The target is the plasmid stabilization system protein ParE from Myxococcia, possibly a single domain of it.

Target sequence: MIHLELHPGAAQEVDAIIDWYEDQREGLGAEFLAQLRRDLQSITENPRTNPPWPGARTRALDVRRFIMERFPFVLPYVMREDLVVVLAIAHVRRRPGYWLERAKPPRRR

Starting nanobody sequence: QVQLVESGGGLVQAGGSLRLSCAASGFTSDVWRMEWYRQAPGKEREGVAAISSDGHGTRYADSVKGRFTISRDNAKNTVYLQMNSLKPEDTAVYYCNVIVLGRSEVLTDYWGQGTQVTVSA

Co-folded model of the target and the binder:
Amino acid sequence: MIHLELHPGAAQEVDAIIDWYEDQREGLGAEFLAQLRRDLQSITENPRTNPPWPGARTRALDVRRFIMERFPFVLPYVMREDLVVVLAIAHVRRRPGYWLERAKPPRRR
Amino acid sequence: QVQLVESGGGLVQAGGSLRLSCAASGFTSDVWRMEWYRQAPGKEREGVAAISSDGHGTRYADSVKGRFTISRDNAKNTVYLQMNSLKPEDTAVYYCNVIVLGRSEVLTDYWGQGTQVTVSA
């Protein structure tokens, strides 16, 4: 069973993106969220078929990427056994890899 | 049991104030984003106010800006809508919407049953 979670940084990005699209047009943030839900489901259905993120550091961390439909975002994610961790909801024009530190496993308590 | 309990609706004269509350309980996942919507008779449901997970991001419909204030108490998983300077146009059923974030419920939303707000001229 594949489970999925958003890194806290990615969750904050979803918040900001929803608000930004609602400022542009009422209901557009809701459309973004609906598309994001579909794309997250697609990742959980075939998490190992999406291409790796290019670059030596991202390949060493086994970061994969999913390109969102309809909206200009890319979803970098990693797998930890049966868990998908989505690292960011990254706008295509933002600096690639700003989310790399999120790929580290969480601290043990 | 997952529950959303809305309260604070009622009948008020124009110019008056009401404070709506929505308490979320029974969730095992984090209550991440909380929103208020309203639906007047014969109209589509519309967004009224939204508040981000940490409480710092707030958003309002143009028709309520300056009159309504959304806030949240994360210790109680409760969202509030302070409604001041109420107008007859604010008459509607007000709904609480919460979005949860967890492993099995990623971005799943839940809706309250609604509370009636009636503003008399």
């Amino acid at each position: 069973m594949i489970h999925l979670e958003l890194h806290p940084g990615a969750a904050q990005e979803v918040d900001a993106i929803i608000d930004w699209y609602e400022d542009q047009r009422e209901g557009l943030g809701a459309e973004f969220l609906a598309q994001l839900r579909r794309d997250l489901q697609s990742i959980t259905e075939n998490p190992r078929t999406n291409p790796p993120w290019p670059g030596a550091r991202t390949r060493a961390l086994d970061v994969r990427r999913f390109i969102m439909e309809r909206f200009p975002f890319v979803l970098p994610y990693v797998m930890r056994e049966d868990l998908v961790v989505v690292l960011a909801i990254a706008h295509v024009r933002r600096r690639p890899g700003y989310w790399l530190e999120r790929a580290k496993p969480p601290r043990r308590r | 049991q997952v529950q959303l309990v809305e309260s604070g609706g009622g009948l008020v004269q124009a110019g008056g104030s009401l404070r709506l509350s929505c308490a979320a309980s029974g969730f095992t996942s984090d209550v991440w984003r909380m929103e208020w919507y309203r639906q007047a008779p014969g109209k589509e449901r519309e967004g009224v106010a939204a508040i981000s997970s940490d409480g710092h991001g707030t958003r309002y419909a143009d028709s309520v800006k300056g009159r309504f204030t959304i806030s949240r108490d994360n210790a109680k998983n409760t969202v509030y809508l302070q409604m001041n300077s109420l107008k007859p146009e604010d008459t509607a059923v007000y709904y609480c919407n919460v979005i949860v974030l967890g492993r099995s419920e990623v971005l799943t939303d839940y809706w309250g049953q609604g509370t009636q707000v009636t503003v008399s001229a």

Every structure and binding outcome here is a computed prediction, and nothing has been measured.

## Step 1: S52H + S53R + D109Q

In the nanobody's CDR2 loop, Ser52 grazes target Asp15, and the Ser53 backbone hydrogen-bonds to that same helical residue. Asp109, in CDR3, brushes target Arg37.

The set is predicted to impair binding, so the starting design remains the current lead. No reliable complex emerges. A long arginine may fit poorly so close to the helix, but any of the replacements could be responsible.

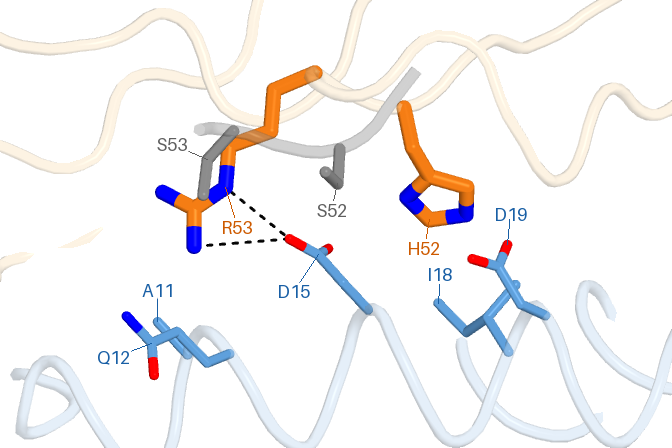
S53R and S52H near target Gln12, Asp15 and Asp19, with old side chains gray, new ones orange and target residues blue. Dashes in these pictures mark polar contacts in a single prediction; the discussion ignores those that don't recur across predictions.

## Step 2: S52T + G102D + D109E

Binder Ser52, Gly102 and Asp109 make only glancing contact with target Asp15, Leu4 and Arg37, respectively.

Replacing them is predicted to impair binding, and the variant is dropped. Its placement is uncertain, so contacts cannot explain the loss. One possibility is that CDR3 needs the backbone freedom of glycine at 102.

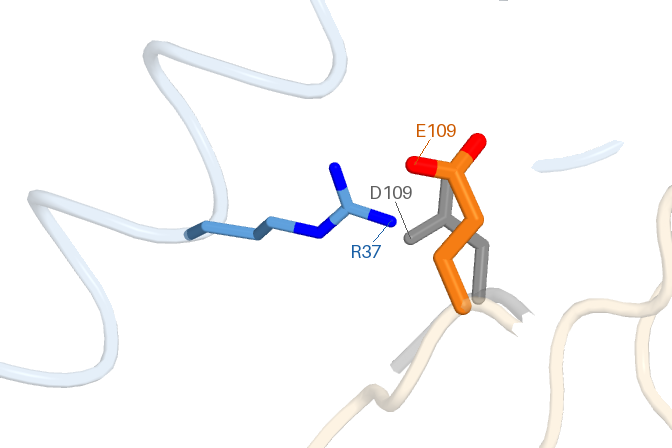
D109E beside target Arg37, with the variant overlaid on the earlier pose.

## Step 3: R103Y + T108Q

In CDR3, Arg103 forms a salt bridge with target Glu5 and rests against target Leu83. Binder Thr108 just reaches target Arg37.

This pair is predicted to improve binding and gives the new current lead. The new residues touch little: Tyr103 skims target Leu4, and Gln108 skims Arg37. However, the nanobody shifts. Its Val31 now meets target Ala11 and Gln12, and its Arg33 hydrogen-bonds to the Asp15 backbone, while its Trp32 and Leu101 leave target Val14 and Leu6. The gain probably comes from this reseating.

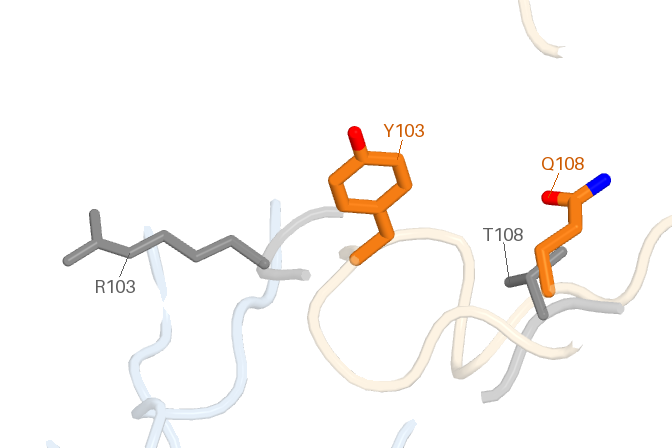
R103Y and T108Q, with the old binder overlaid on the new pose.

## Step 4: V31I + V106K + L107D

Binder Val31 lies against target Ala11 and Gln12. In CDR3, Val106 touches target Leu40, Leu107 nestles among Leu33, Leu36, Arg37 and Leu40, and both backbones hydrogen-bond to Arg37.

The current lead stays, as these replacements are predicted to impair binding. There is no trustworthy bound structure to inspect. A likely cause is placing charges against a leucine-rich surface, where they would shed water with little compensation.

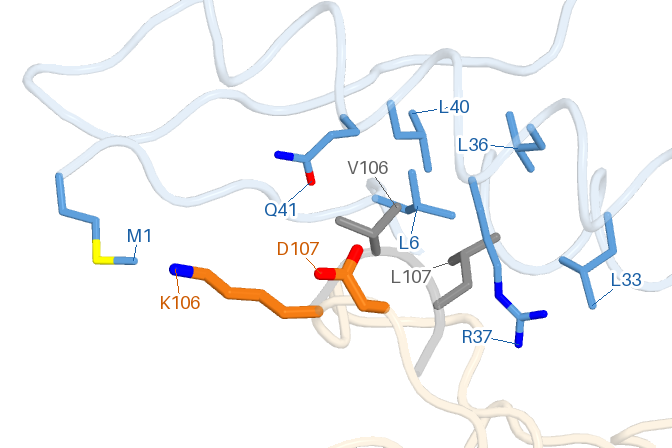
L107D and V106K overlaid on the earlier pose, near target Leu33, Leu36, Arg37 and Leu40.

## Step 5: S53P + S104A

Binder Ser53 hydrogen-bonds through its backbone to target Asp15, while Ser104 sits at the fringe of target Leu4 and Glu5.

The change is predicted to impair binding and is not kept. Pro53 touches Asp15 without the hydrogen bond, and Ala104 stays peripheral. The contacts that binder Val31 and Arg33 gain in step 3 also disappear. Proline has no backbone NH to donate, which plausibly accounts for the loss.

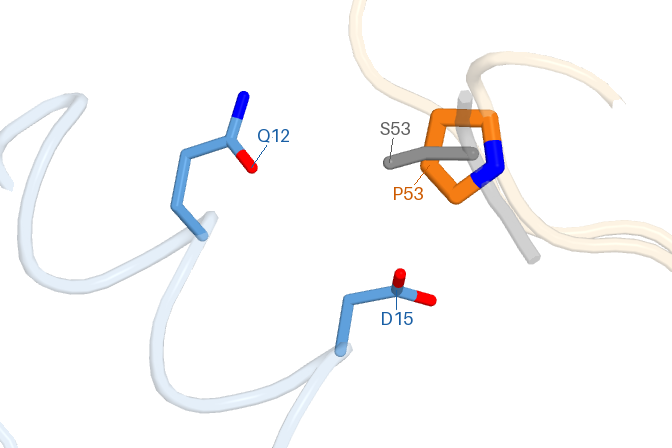
S53P beside target Gln12 and Asp15.

## Step 6: L101V + V106W

Binder Leu101 covers target Ala11, Val14 and Asp15. Binder Val106 contacts target Leu40, with its backbone bonded to Arg37.

Together these are predicted to impair binding, leaving the current lead in place. Val101 keeps Ala11 and Val14 but no longer reaches Asp15. Trp106 keeps Leu40 but loses the backbone bond. Valine may be too short at one site, or tryptophan too bulky at the other.

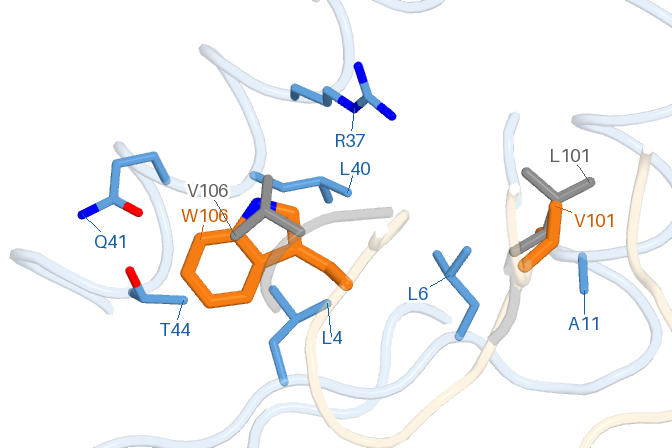
V106W and L101V with target Leu4, Leu6, Ala11, Arg37 and Leu40.

## Step 7: S52H + S53Y

Binder Ser52 is only loosely in touch with target Asp15 and Asp19, and Ser53 offers its backbone bond to Asp15.

The pair is predicted to improve binding, and both replacements go forward. His52 presses against Asp15 and hydrogen-bonds to Asp19. Tyr53 keeps the backbone bond, lies over target Ala11 and Gln12, and hydrogen-bonds to the backbone of target Pro8. These gains seem to outweigh binder Val31 losing Ala11 and Gln12, and Leu101 losing Asp15. His52 also appears in step 1, so the trouble there likely involves the accompanying replacements.

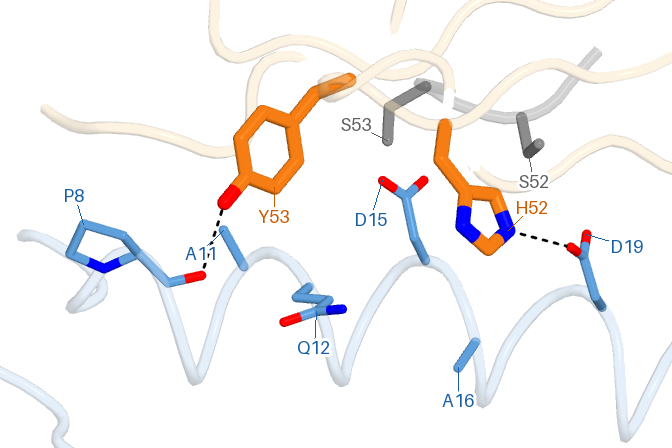
S53Y and S52H with target Pro8, Ala11, Gln12, Asp15 and Asp19.

## Step 8: Y103V + L107Y

Binder Tyr103 grazes target Leu4 and Glu5. Binder Leu107 sits among target Leu33, Leu36, Arg37 and Leu40, with a backbone bond to Arg37.

This combination is predicted to impair binding severely and is discarded. No dependable pose results. Tyrosine may be too large and polar for the space that leucine fills, although Val103 could contribute.

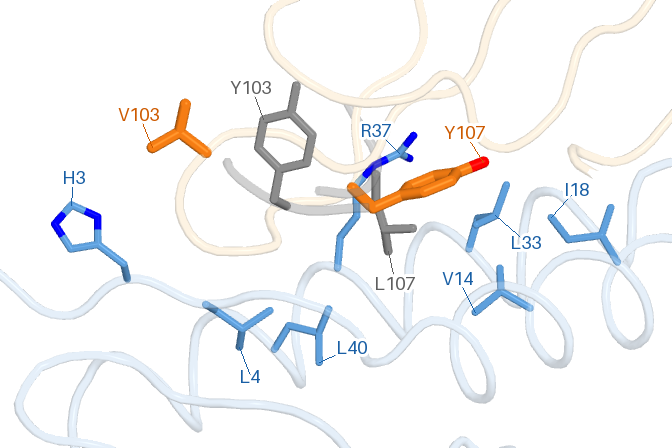
L107Y and Y103V overlaid on the earlier pose, with target Leu4, Ile18, Leu33, Arg37 and Leu40.

## Step 9: H52V + G102Y + Y103V

Binder His52 contacts target Asp15 and hydrogen-bonds to Asp19. In CDR3, Gly102 and Tyr103 lightly touch the target stretch from Leu4 to Leu6.

The replacements are predicted to impair binding greatly, so the step 7 design carries on. The variant cannot be placed with confidence. Valine cannot reproduce histidine's side-chain hydrogen bond, and losing Gly102 may again strain the loop.

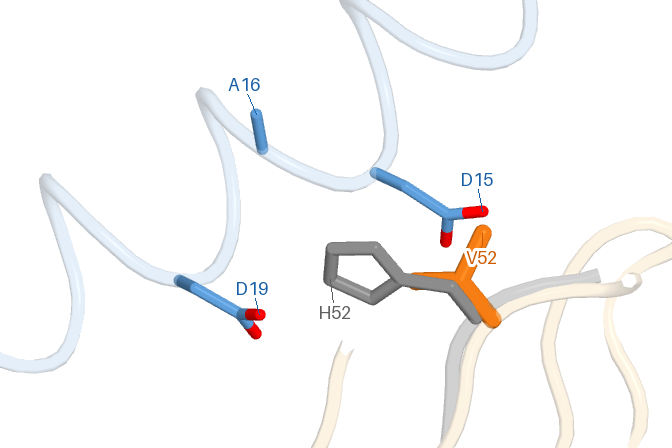
H52V overlaid on the earlier pose, near target Asp15, Ala16 and Asp19.

## Step 10: H52S + Y53N + S104G

Binder His52 engages target Asp15 and Asp19, and Tyr53 spans target Pro8, Ala11, Gln12 and Asp15. Binder Ser104 hardly reaches target Leu4.

Predicted to impair binding, this variant is set aside. Ser52 only brushes the aspartates, Asn53 retains just the backbone bond to Asp15, and Gly104 stays marginal. Binder Val31 regains Ala11, apparently too little to offset the lost CDR2 contacts.

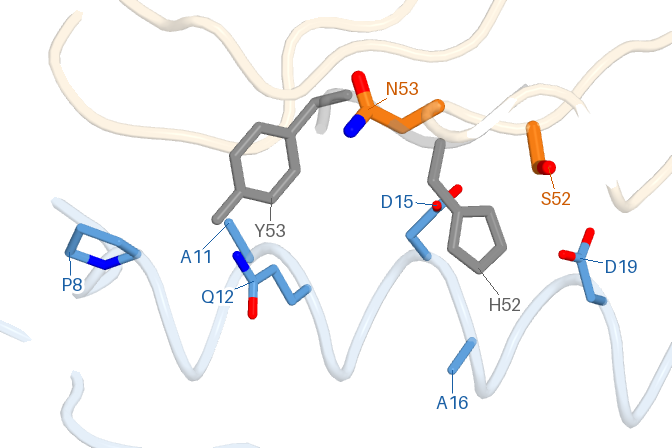
Y53N and H52S with target Pro8, Ala11, Gln12, Asp15 and Asp19.

## Step 11: Y53S + L101Y + D109Q

Binder Tyr53 bonds to target Pro8 and Asp15 and covers Ala11 and Gln12. In CDR3, Leu101 rests on target Ala11 and Val14, while Asp109 skims target Arg37.

The trio is predicted to improve binding, and the variant becomes the current lead. Tyr101 lies across target Leu6, Ala11, Val14 and Asp15 and hydrogen-bonds to Asp15. Ser53 gives up tyrosine's reach but bonds to Asp15 through both backbone and side chain. Gln109 settles on target Leu33, and binder Gln108 gains a hydrogen bond to Arg37. Meanwhile, binder Val106 loses target Leu6, and Leu107 loses its backbone bond to Arg37.

Tyrosine seems well suited to 101, offering a ring to the nonpolar patch and a hydroxyl to the neighboring acid, though its share of the gain cannot be separated.

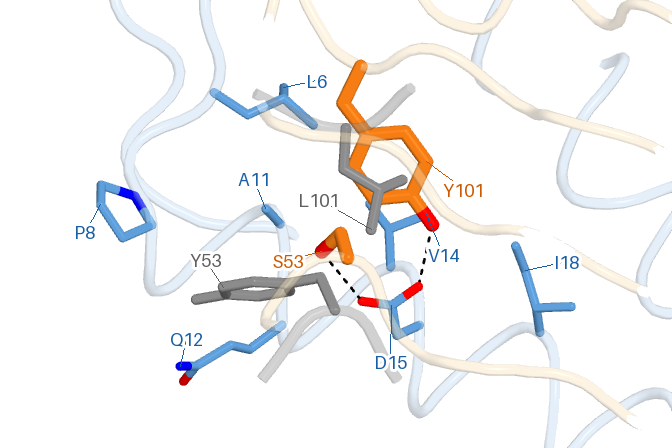
L101Y and Y53S with target Leu6, Ala11, Val14 and Asp15.

## Step 12: Y101L + Q109Y

Binder Tyr101 covers target Leu6, Ala11 and Val14 and bonds to Asp15, while Gln109 leans on target Leu33.

The pair is predicted to impair binding sharply and is not adopted. No credible complex is obtained. Leucine lacks the hydroxyl that reaches Asp15, but earlier leads dock with Leu101, so the bulky Tyr109 or the combination probably matters too.

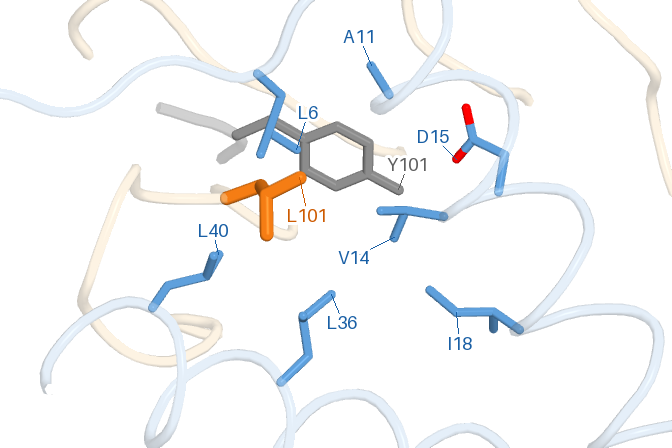
Y101L overlaid on the earlier pose, with target Leu6, Ala11, Val14 and Asp15.

## Step 13: D54S + Y101W

Binder Asp54 lies at the edge of target Gln12 and Asp15. Binder Tyr101 links the target's nonpolar patch around Val14 to Asp15.

The current lead holds, since the change is predicted to impair binding by a wide margin. The pose is unresolved. Tryptophan's larger ring may not fit, and it cannot place a donor where tyrosine does. An effect of Ser54 on CDR2 is also possible.

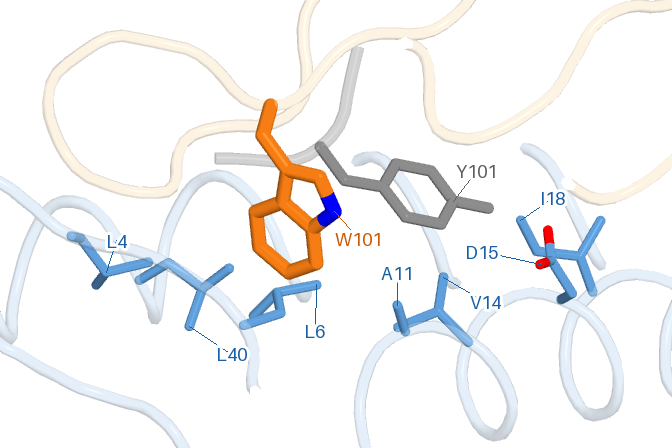
Y101W overlaid on the earlier pose, with target Leu6, Val14, Asp15 and Ile18.

## Step 14: V31I + S53D + G102S

Binder Val31 and Gly102 make faint contact with target Ala11 and Leu4, respectively. Binder Ser53 holds target Asp15 by backbone and hydroxyl.

These replacements are predicted to impair binding heavily, and none is kept. With no reliable pose, the best guess is repulsion between the new Asp53 and target Asp15, perhaps compounded by losing the glycine.

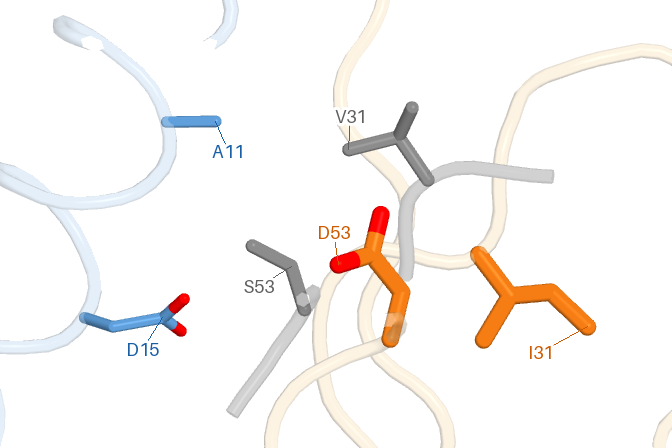
S53D and V31I overlaid on the earlier pose, beside target Ala11 and Asp15.

## Step 15: S53K + L107W

Binder Ser53 hydrogen-bonds to target Asp15, and Leu107 fits against target Leu33, Leu36, Arg37 and Leu40.

Swapping both is predicted to impair binding strongly, so the current lead is unchanged. The binding geometry is uncertain. Tryptophan probably crowds the leucine patch, and lysine, despite a charge complementary to Asp15, may be too long to replace serine's close-range bond.

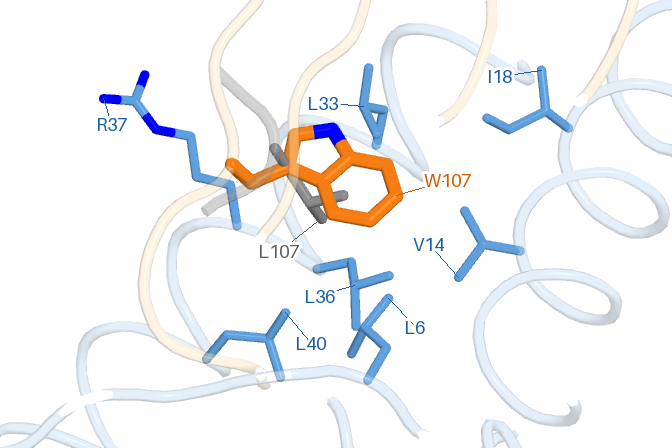
L107W overlaid on the earlier pose, among target Leu33, Leu36, Arg37 and Leu40.

## Step 16: Y103K + L107V

Binder Tyr103 forms a backbone-to-backbone hydrogen bond with Leu4 on a target strand. Binder Leu107 occupies the target's helical patch from Leu33 to Leu40.

This pair is predicted to impair binding drastically and is rejected. No convincing pose is found. Valine may underfill the patch, while lysine could alter how the loop presents its backbone to the strand.

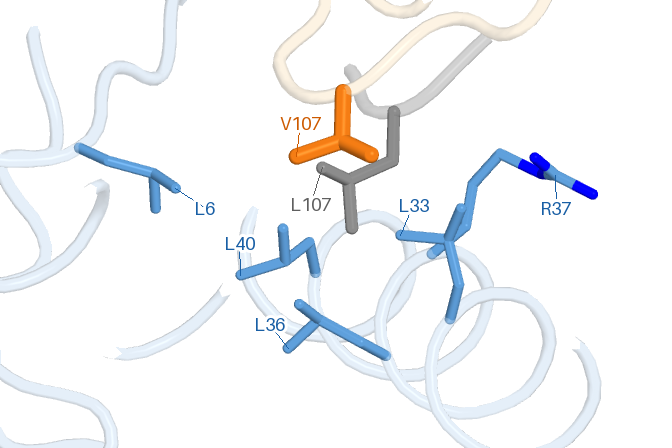
L107V with target Leu6, Leu33, Leu36, Arg37 and Leu40.

## The final design and what the target favors

The best design overall comes from step 11 and carries S52H + L101Y + R103Y + T108Q + D109Q. Together these are predicted to improve binding greatly over the start, with a confidently modelled interface.

Final sequence: QVQLVESGGGLVQAGGSLRLSCAASGFTSDVWRMEWYRQAPGKEREGVAAIHSDGHGTRYADSVKGRFTISRDNAKNTVYLQMNSLKPEDTAVYYCNVIVYGYSEVLQQYWGQGTQVTVSA

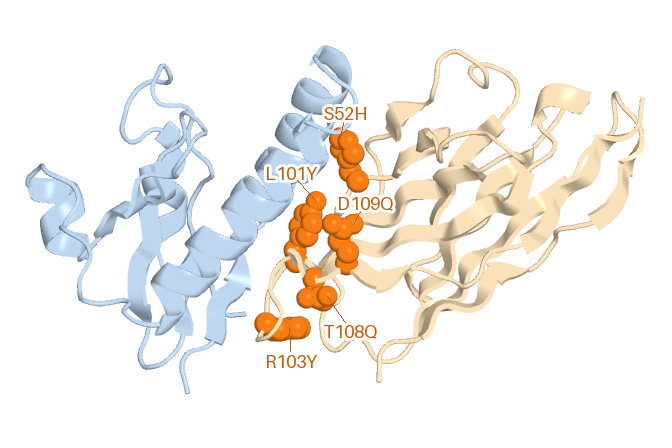
The whole final complex, with the target pale blue, the binder pale orange and side chains that differ from the start as orange spheres.

Along the target's acidic helix, the predictions favor hydrogen-bond donors and well-placed positive charges. Binder Arg33 forms salt bridges with target Asp15 and Asp19, and binder Arg59 with target Asp23, though neither arginine is varied. Histidine at binder position 52 reaches Asp19. Position 53 holds Asp15 through its backbone, with serine or tyrosine in the favored designs. Tyrosine at 101 joins Asp15 to the target's nonpolar Leu6, Ala11 and Val14.

On the leucine-rich surface, the predictions favor medium-sized aliphatic side chains: binder Val106 against target Leu4 and Leu40, and binder Leu107 among target Leu33, Leu36, Arg37 and Leu40. Around them, binder Ile99 and Gln109 cover Leu33, Gln108 bonds to Arg37, and the Tyr103 backbone pairs with Leu4.

The predictions disfavor charged, aromatic or smaller residues at binder position 107, lysine or tryptophan at 106, proline or a charge at 53, valine or tryptophan at 101, and replacing Gly102. Each of these is tried only alongside other replacements, so treat them as warning patterns whose individual effects remain uncertain.